# Designing a minibinder against a Rhabditina PH domain-containing protein

A phenylalanine on a helix near the end of the target chain is the landmark of this site, which also spans a strand edge and the N-terminal helix. The target is a PH domain-containing protein from Rhabditina, and the binder has 75 residues.

Target sequence: MLGNANSLCRLGSDSTFERRFAGSLQLQQDFRWRPAYGVLKANLLFLYNRAEEEQNQGAPFLLLIIEDCFIELCDENKIGKDFTFEIKFKTTGRSFVFAAEDFKSLGRWVSLLTISPMDYIQLSKQSFSEQIEQGQIRTLETKQ

Starting binder: ERERERERERLFLRLYDFLSNNFGDEIARFFAPRFSEIIASNGSFEDDGVKIEYDFSPESIASALLFLFLASRRR

Structure prediction before any mutation:
Amino acid sequence: MLGNANSLCRLGSDSTFERRFAGSLQLQQDFRWRPAYGVLKANLLFLYNRAEEEQNQGAPFLLLIIEDCFIELCDENKIGKDFTFEIKFKTTGRSFVFAAEDFKSLGRWVSLLTISPMDYIQLSKQSFSEQIEQGQIRTLETKQ
Amino acid sequence: ERERERERERLFLRLYDFLSNNFGDEIARFFAPRFSEIIASNGSFEDDGVKIEYDFSPESIASALLFLFLASRRR
Repeated sequence: MLGNANSLCRLGSDSTFERRFAGSLQLQQDFRWRPAYGVLKANLLFLYNRAEEEQNQGAPFLLLIIEDCFIELCDENKIGKDFTFEIKFKTTGRSFVFAAEDFKSLGRWVSLLTISPMDYIQLSKQSFSEQIEQGQIRTLETKQ
Repeated sequence: ERERERERERLFLRLYDFLSNNFGDEIARFFAPRFSEIIASNGSFEDDGVKIEYDFSPESIASALLFLFLASRRR
């Protein structure tokens, strides 16, 4: 598999990895609204069952990598829930519907999620350059 | 069966090109051994009760690889 889930959980609770935003959300599952606590770091949206699990280095139940997504407000009348937005992956078509706590929180979630892919490339370029220079990444061409 | 193999091969090449164009050949070659595993996950995998969802595109897969690398170096 891709890697150890414990490594991913460490980023979610790592205080040195800056949170862009965090707050209560409800996730639509099986025609119900599941309470959750969302934490956005870079383009990673971590979803915990409760805020205490993020604070106590617990595991999220869901991690969304916000890249190549449509992020759109839902029609609240059709969905029957206020302050709702959808994250839909462009290639797979998988979709996740959330309800924010209020209108202000909805605006923050949608705007921050929408811009999150832009920062990842620049941060990653700097990080990889530093790791190569520090010898923490060994490539075939630099391993002499 | 053959169509899935061709799709995986095309995605492999697109992922390599994306990483090479954005981060250089050295980074693309570093991650290339891991491509087969992440491509086999088809945009969703679960480990120890954590479900990880991502788009099945070079950009999203690159983000997953970069994230796993960042997590590993924080030891």

All structures and outcomes here are computed predictions, not measurements. Each round mutates the current lead, initially the starting binder, and is compared with it.

## L66Y

What does L66Y do in the binder's third helix? It brings a predicted gain and is kept. Leu66 packs against the target's Tyr120, Ser124 and Phe128, whereas the tyrosine rests on Ser127. That exchange does not obviously explain the gain.

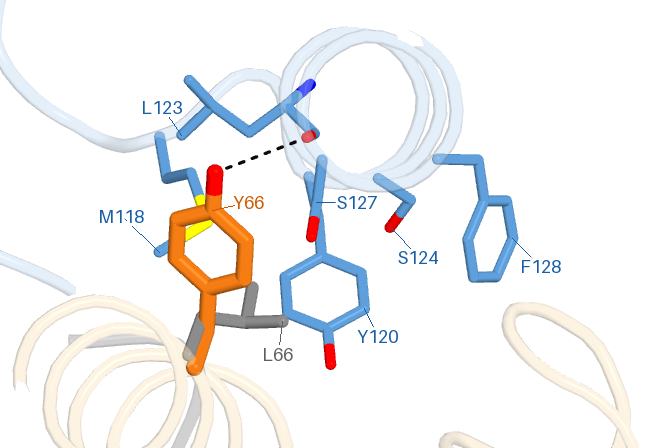
L66Y near target Tyr120, Ser124, Ser127 and Phe128, with the old side chain gray, the new one orange and the target's residues blue. Each close-up shows one of several predicted models, with close polar atoms joined by dashes; the text follows the consensus of the predictions, so the two can differ.

## E53L and Y54F

How do E53L and Y54F fare at the end of the binder's second strand? The design ranks far lower, and the lead stands. In the lead, Glu53 pairs its backbone with target Leu63 and Ile65 and forms a salt bridge with Arg94, while Tyr54 touches Ile65. The variant has no reliable modelled placement, leaving the cause unclear.

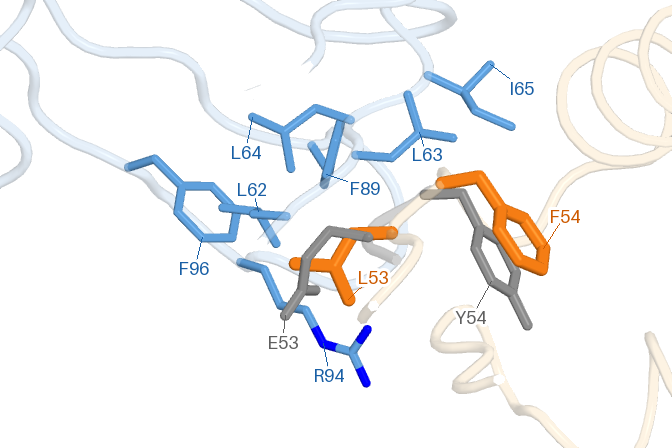
E53L and Y54F near target Leu63, Ile65 and Arg94.

## F67H, L70E and R73L

What follows from F67H, L70E and R73L along the third helix? The design ranks higher and becomes the current lead. His67 gives up the phenylalanine's contacts with target Leu11, Phe17 and Ala42, keeps Leu44 and hydrogen-bonds to Asn43. Glu70 bonds to Ser127, where leucine had no steady partner, and Leu73 packs against Gln131, which arginine only grazed. Matching polar groups may help, though the three mutations share the credit.

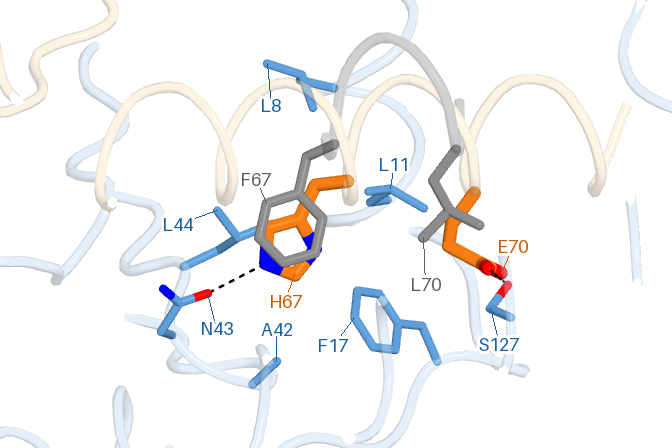
F67H and L70E near target Asn43, Leu44 and Ser127.

## F23Y and Y54F

What happens when F23Y adds a hydroxyl in the first helix and Y54F removes one in a loop? A predicted gain results, and both are kept. Tyr23 only brushes target Lys125, where phenylalanine also packed on Ser124 and Phe128. Phe54 retains Ile65 but loses Leu2. These thinner contacts leave the improvement unexplained.

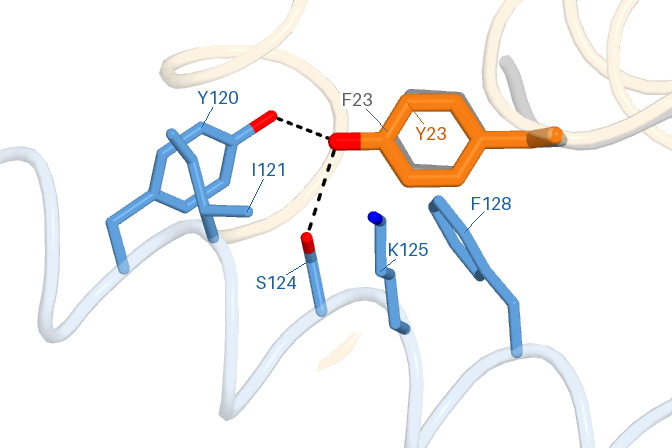
F23Y near target Ser124, Lys125 and Phe128.

## R34T and D55R

How does the binder take R34T in its second helix and D55R in a loop? The predicted loss is large, and both are dropped. Arg34 hardly reaches the target, but Asp55 hydrogen-bonds to the target's Thr91 side chain and the backbone of Thr91 and Thr92. Arginine might seem better suited to nearby Asp68, yet no dependable pose emerges. Losing aspartate's bonds is a plausible cause, though not an isolated one.

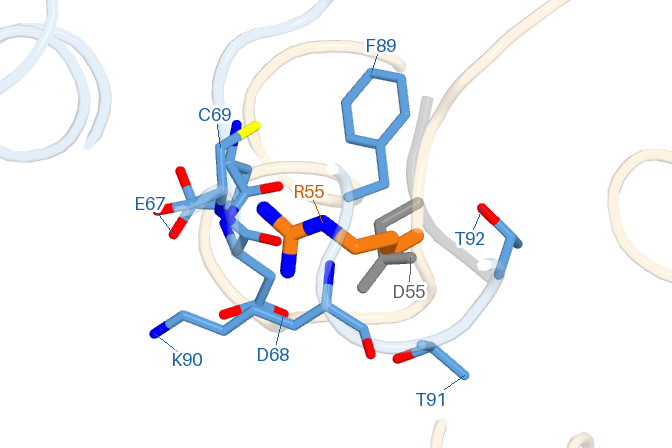
D55R laid onto the earlier design's pose, near target Asp68, Thr91 and Thr92.

## E53L and E59R

What about E53L with E59R, at the start of the third helix? The ranking is essentially unchanged, so the lead stays. Leu53 keeps the backbone pairing and packs against target Leu64, Phe89 and Phe96 without the Arg94 salt bridge. Arg59 replaces a likely repulsion from Asp68 with a salt bridge to Glu67, so the effects may cancel. Leu53 and Phe54 coexist here, suggesting that their earlier loss depends on context.

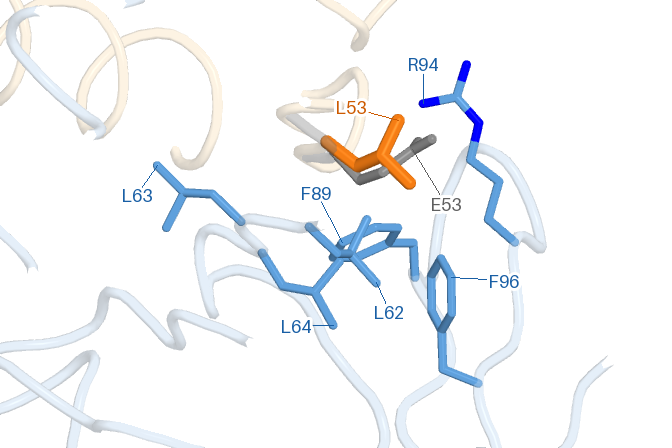
E53L near target Leu64, Phe89, Arg94 and Phe96.

## D47A and R75Q

Do D47A in the first strand and R75Q at the binder's tip change anything? Together they rank higher and enter the lead. Ala47 packs against target Ala5, which aspartate only skimmed, and a methyl group plausibly suits that nonpolar neighbour. Gln75 faintly touches Ser7 and Arg10, where arginine had no steady contact.

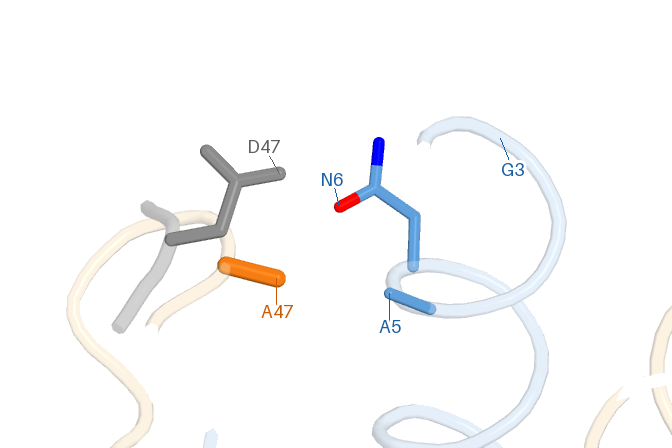
D47A near target Gly3, Ala5 and Asn6.

## S60A and L73K

Where do S60A and L73K, both in the third helix, leave the design? It ranks lower, and neither is kept. Ala60 touches target Glu67 just as serine does, and Lys73 reaches Gln131, which leucine no longer steadily contacts. Binder Tyr23 also shifts, losing a hydrogen bond to target Asp119. No single cause stands out.

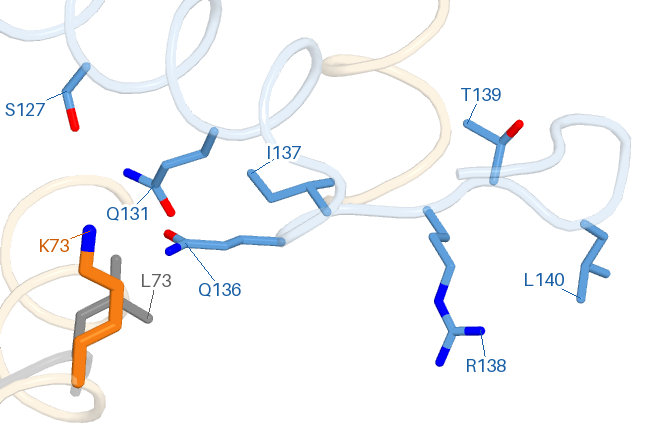
L73K near target Ser127, Gln131 and Ile137.

## I52V and Y66L

What comes of I52V in the second strand with Y66L, which restores the original leucine? The pair yields a predicted gain and joins the lead. Val52 keeps target Leu63 and exchanges Cys9 for Ile65. Leu66 gives up tyrosine's hydrogen bond to Ser124 but packs on Tyr120 and Phe128, while binder Tyr23 takes over bonding to Ser124. Given the first round, the better residue at 66 may depend on its neighbours.

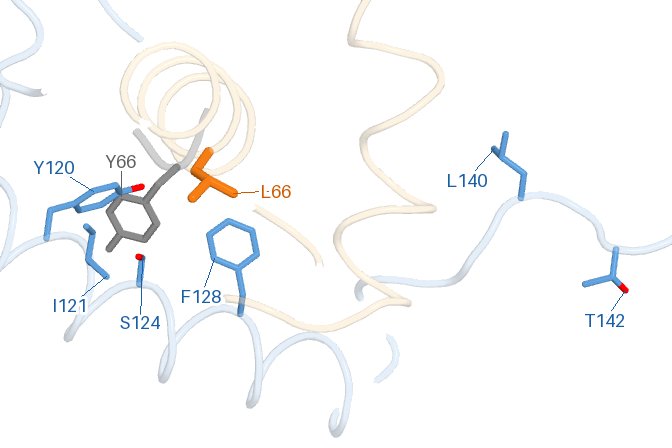
Y66L near target Tyr120, Ser124 and Phe128.

## E37N and F69L

How do E37N and F69L, in the second and third helices, compare? They bring a predicted loss and are discarded. Glu37 hydrogen-bonds to the backbone of target Met1 and Leu2, while the shorter asparagine finds no steady partner. Leu69 still touches Phe128 and Ile137, but binder Phe31 loses Phe128. Either change could weaken the fit.

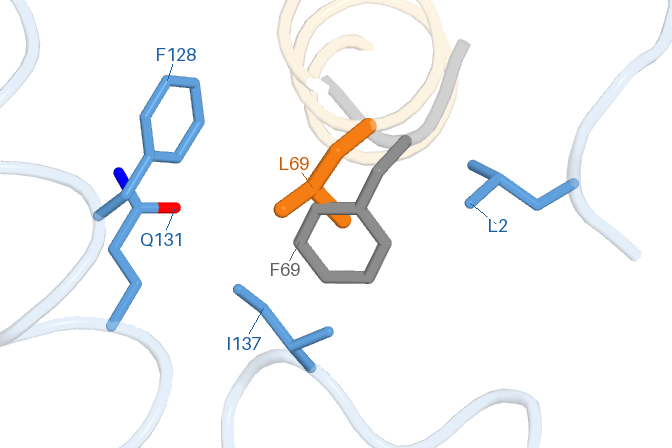
F69L near target Phe128 and Ile137.

## I61V and S72A

Does trimming the third helix with I61V and S72A matter? The prediction holds level, and the lead is retained. Neither residue at 61 steadily touches the target, and Ala72 meets target Asn4 as serine does, so the hydroxyl seems dispensable.

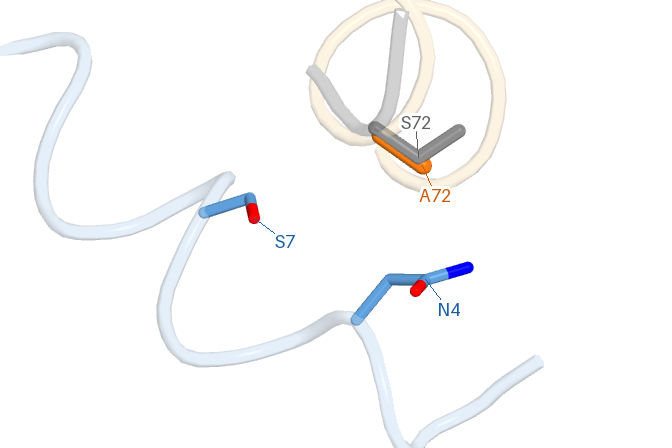
S72A near target Asn4 and Ser7.

## S60H

What does S60H alone do, early in the third helix? It ranks far lower and is set aside. Histidine still touches target Glu67, but binder Asp55 rearranges, leaving Asp68 and gaining bonds to Lys90 and Thr92. The ring may be too bulky for this corner, although the contacts do not establish that.

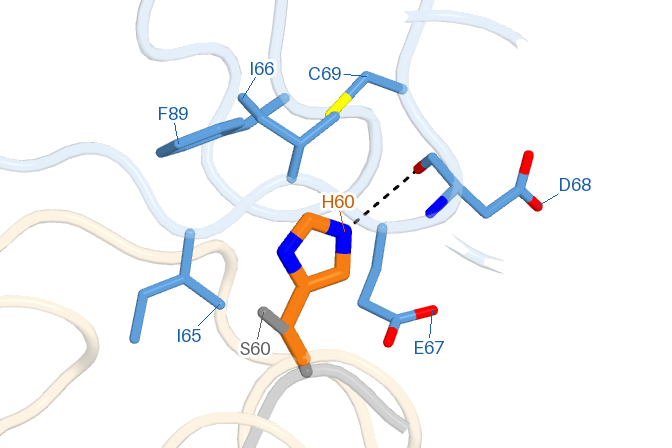
S60H near target Ile65, Glu67 and Asp68.

## F56M and H67F

What is the effect of F56M in the loop with H67F in the third helix? The design ranks lower, leaving the lead in place. Met56 packs on target Thr92, which phenylalanine only brushed. Phe67 keeps Leu44 and Tyr120 and adds Ala42, but cannot hydrogen-bond to Asn43. Together with the third round, this suggests a preference for histidine, though neither round isolates it.

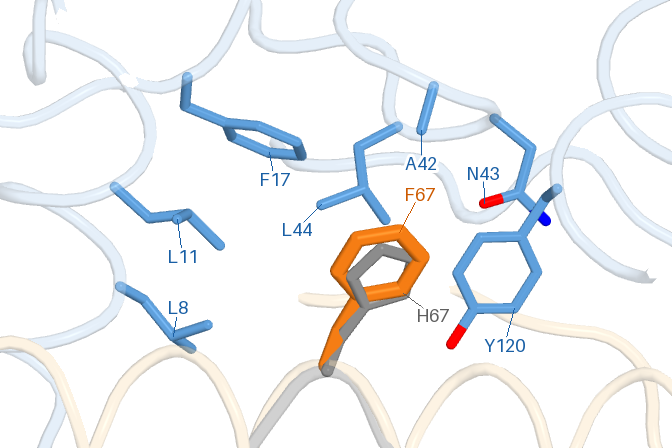
H67F near target Ala42, Asn43, Leu44 and Tyr120.

## D48N

Does removing a loop charge with D48N register? The ranking stays about the same, and the mutation is not adopted. Both side chains only graze target Asn6, so charge here probably matters little.

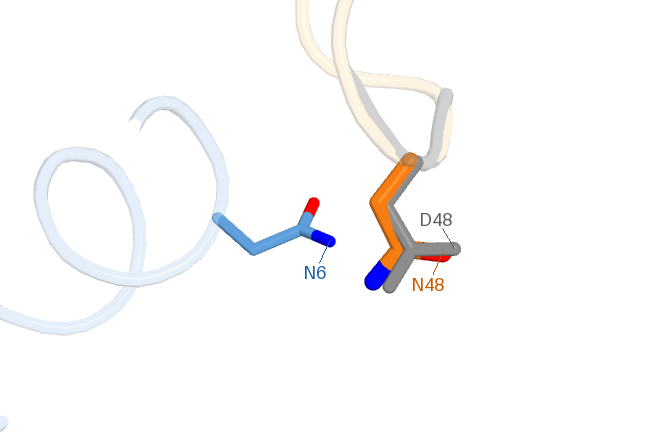
D48N near target Asn6.

## E53D and D55Y

How do E53D in the second strand and D55Y just beyond it perform? A large predicted loss follows, and the lead is unchanged. The shorter Asp53 loses the salt bridge to target Arg94 and the backbone pairing with Ile65. Tyr55 makes no steady contact, and the whole binder shifts. As with D55R, losing the bonds to the target's threonine loop may contribute.

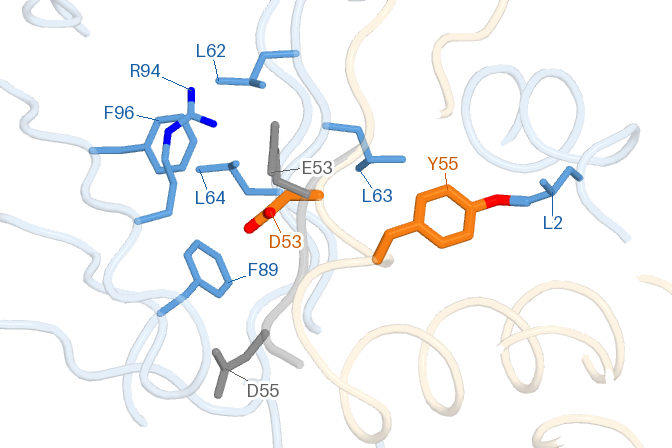
E53D and D55Y near target Leu63, Phe89 and Arg94.

## A47M, D48T and V50P

What do A47M, D48T and V50P do around the turn between the binder's strands? The variant ranks far lower and is not kept. Met47 still touches target Ala5, while Thr48 loses a faint contact with Asn6. Pro50 keeps Cys9 and Pro60 but trades Leu62 for Phe61. Proline's rigid ring and missing backbone NH could disturb the strand, though the other mutations may share the blame.

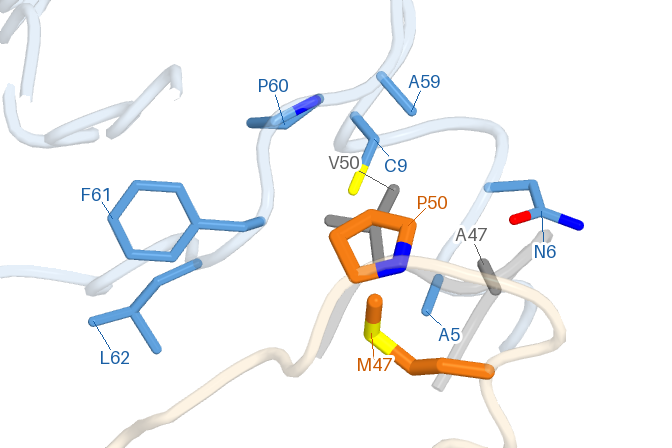
V50P and A47M near target Ala5, Cys9, Phe61 and Leu62.

## What this target wants from a binder

The best design comes from the ninth round and ranks far higher than the start, with a confidently predicted interface. It carries F23Y, D47A, I52V, Y54F, F67H, L70E, R73L and R75Q.

Final binder: ERERERERERLFLRLYDFLSNNYGDEIARFFAPRFSEIIASNGSFEADGVKVEFDFSPESIASALLHLFEASLRQ

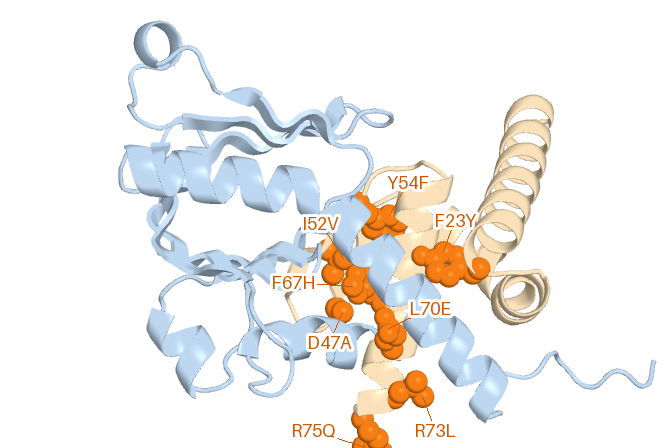
The whole final complex, with the target pale blue, the binder pale orange and side chains that differ from the start as orange spheres.

The predictions favor a binder strand whose Lys51 and Glu53 pair their backbones with target Phe61, Leu63 and Ile65. Glutamate suits position 53, though leucine can be tolerated. Next comes Asp55, bonding to target Thr91 and Thr92, with a small serine nearby at 60.

They also favor hydrophobic binder residues around target Phe128, namely Ile27, Phe31, Leu66 and Phe69, and a small nonpolar Ala47 against target Ala5. Polar partners complete the interface: binder Tyr23 for target Ser124, Glu37 for the N-terminal backbone, His67 for Asn43, and Glu70 for Tyr120 and Ser127.

The predictions argue most directly against histidine at binder position 60. Bulky replacements at 55, aspartate at 53 and proline at 50 are also worth avoiding, though each appears only alongside other mutations.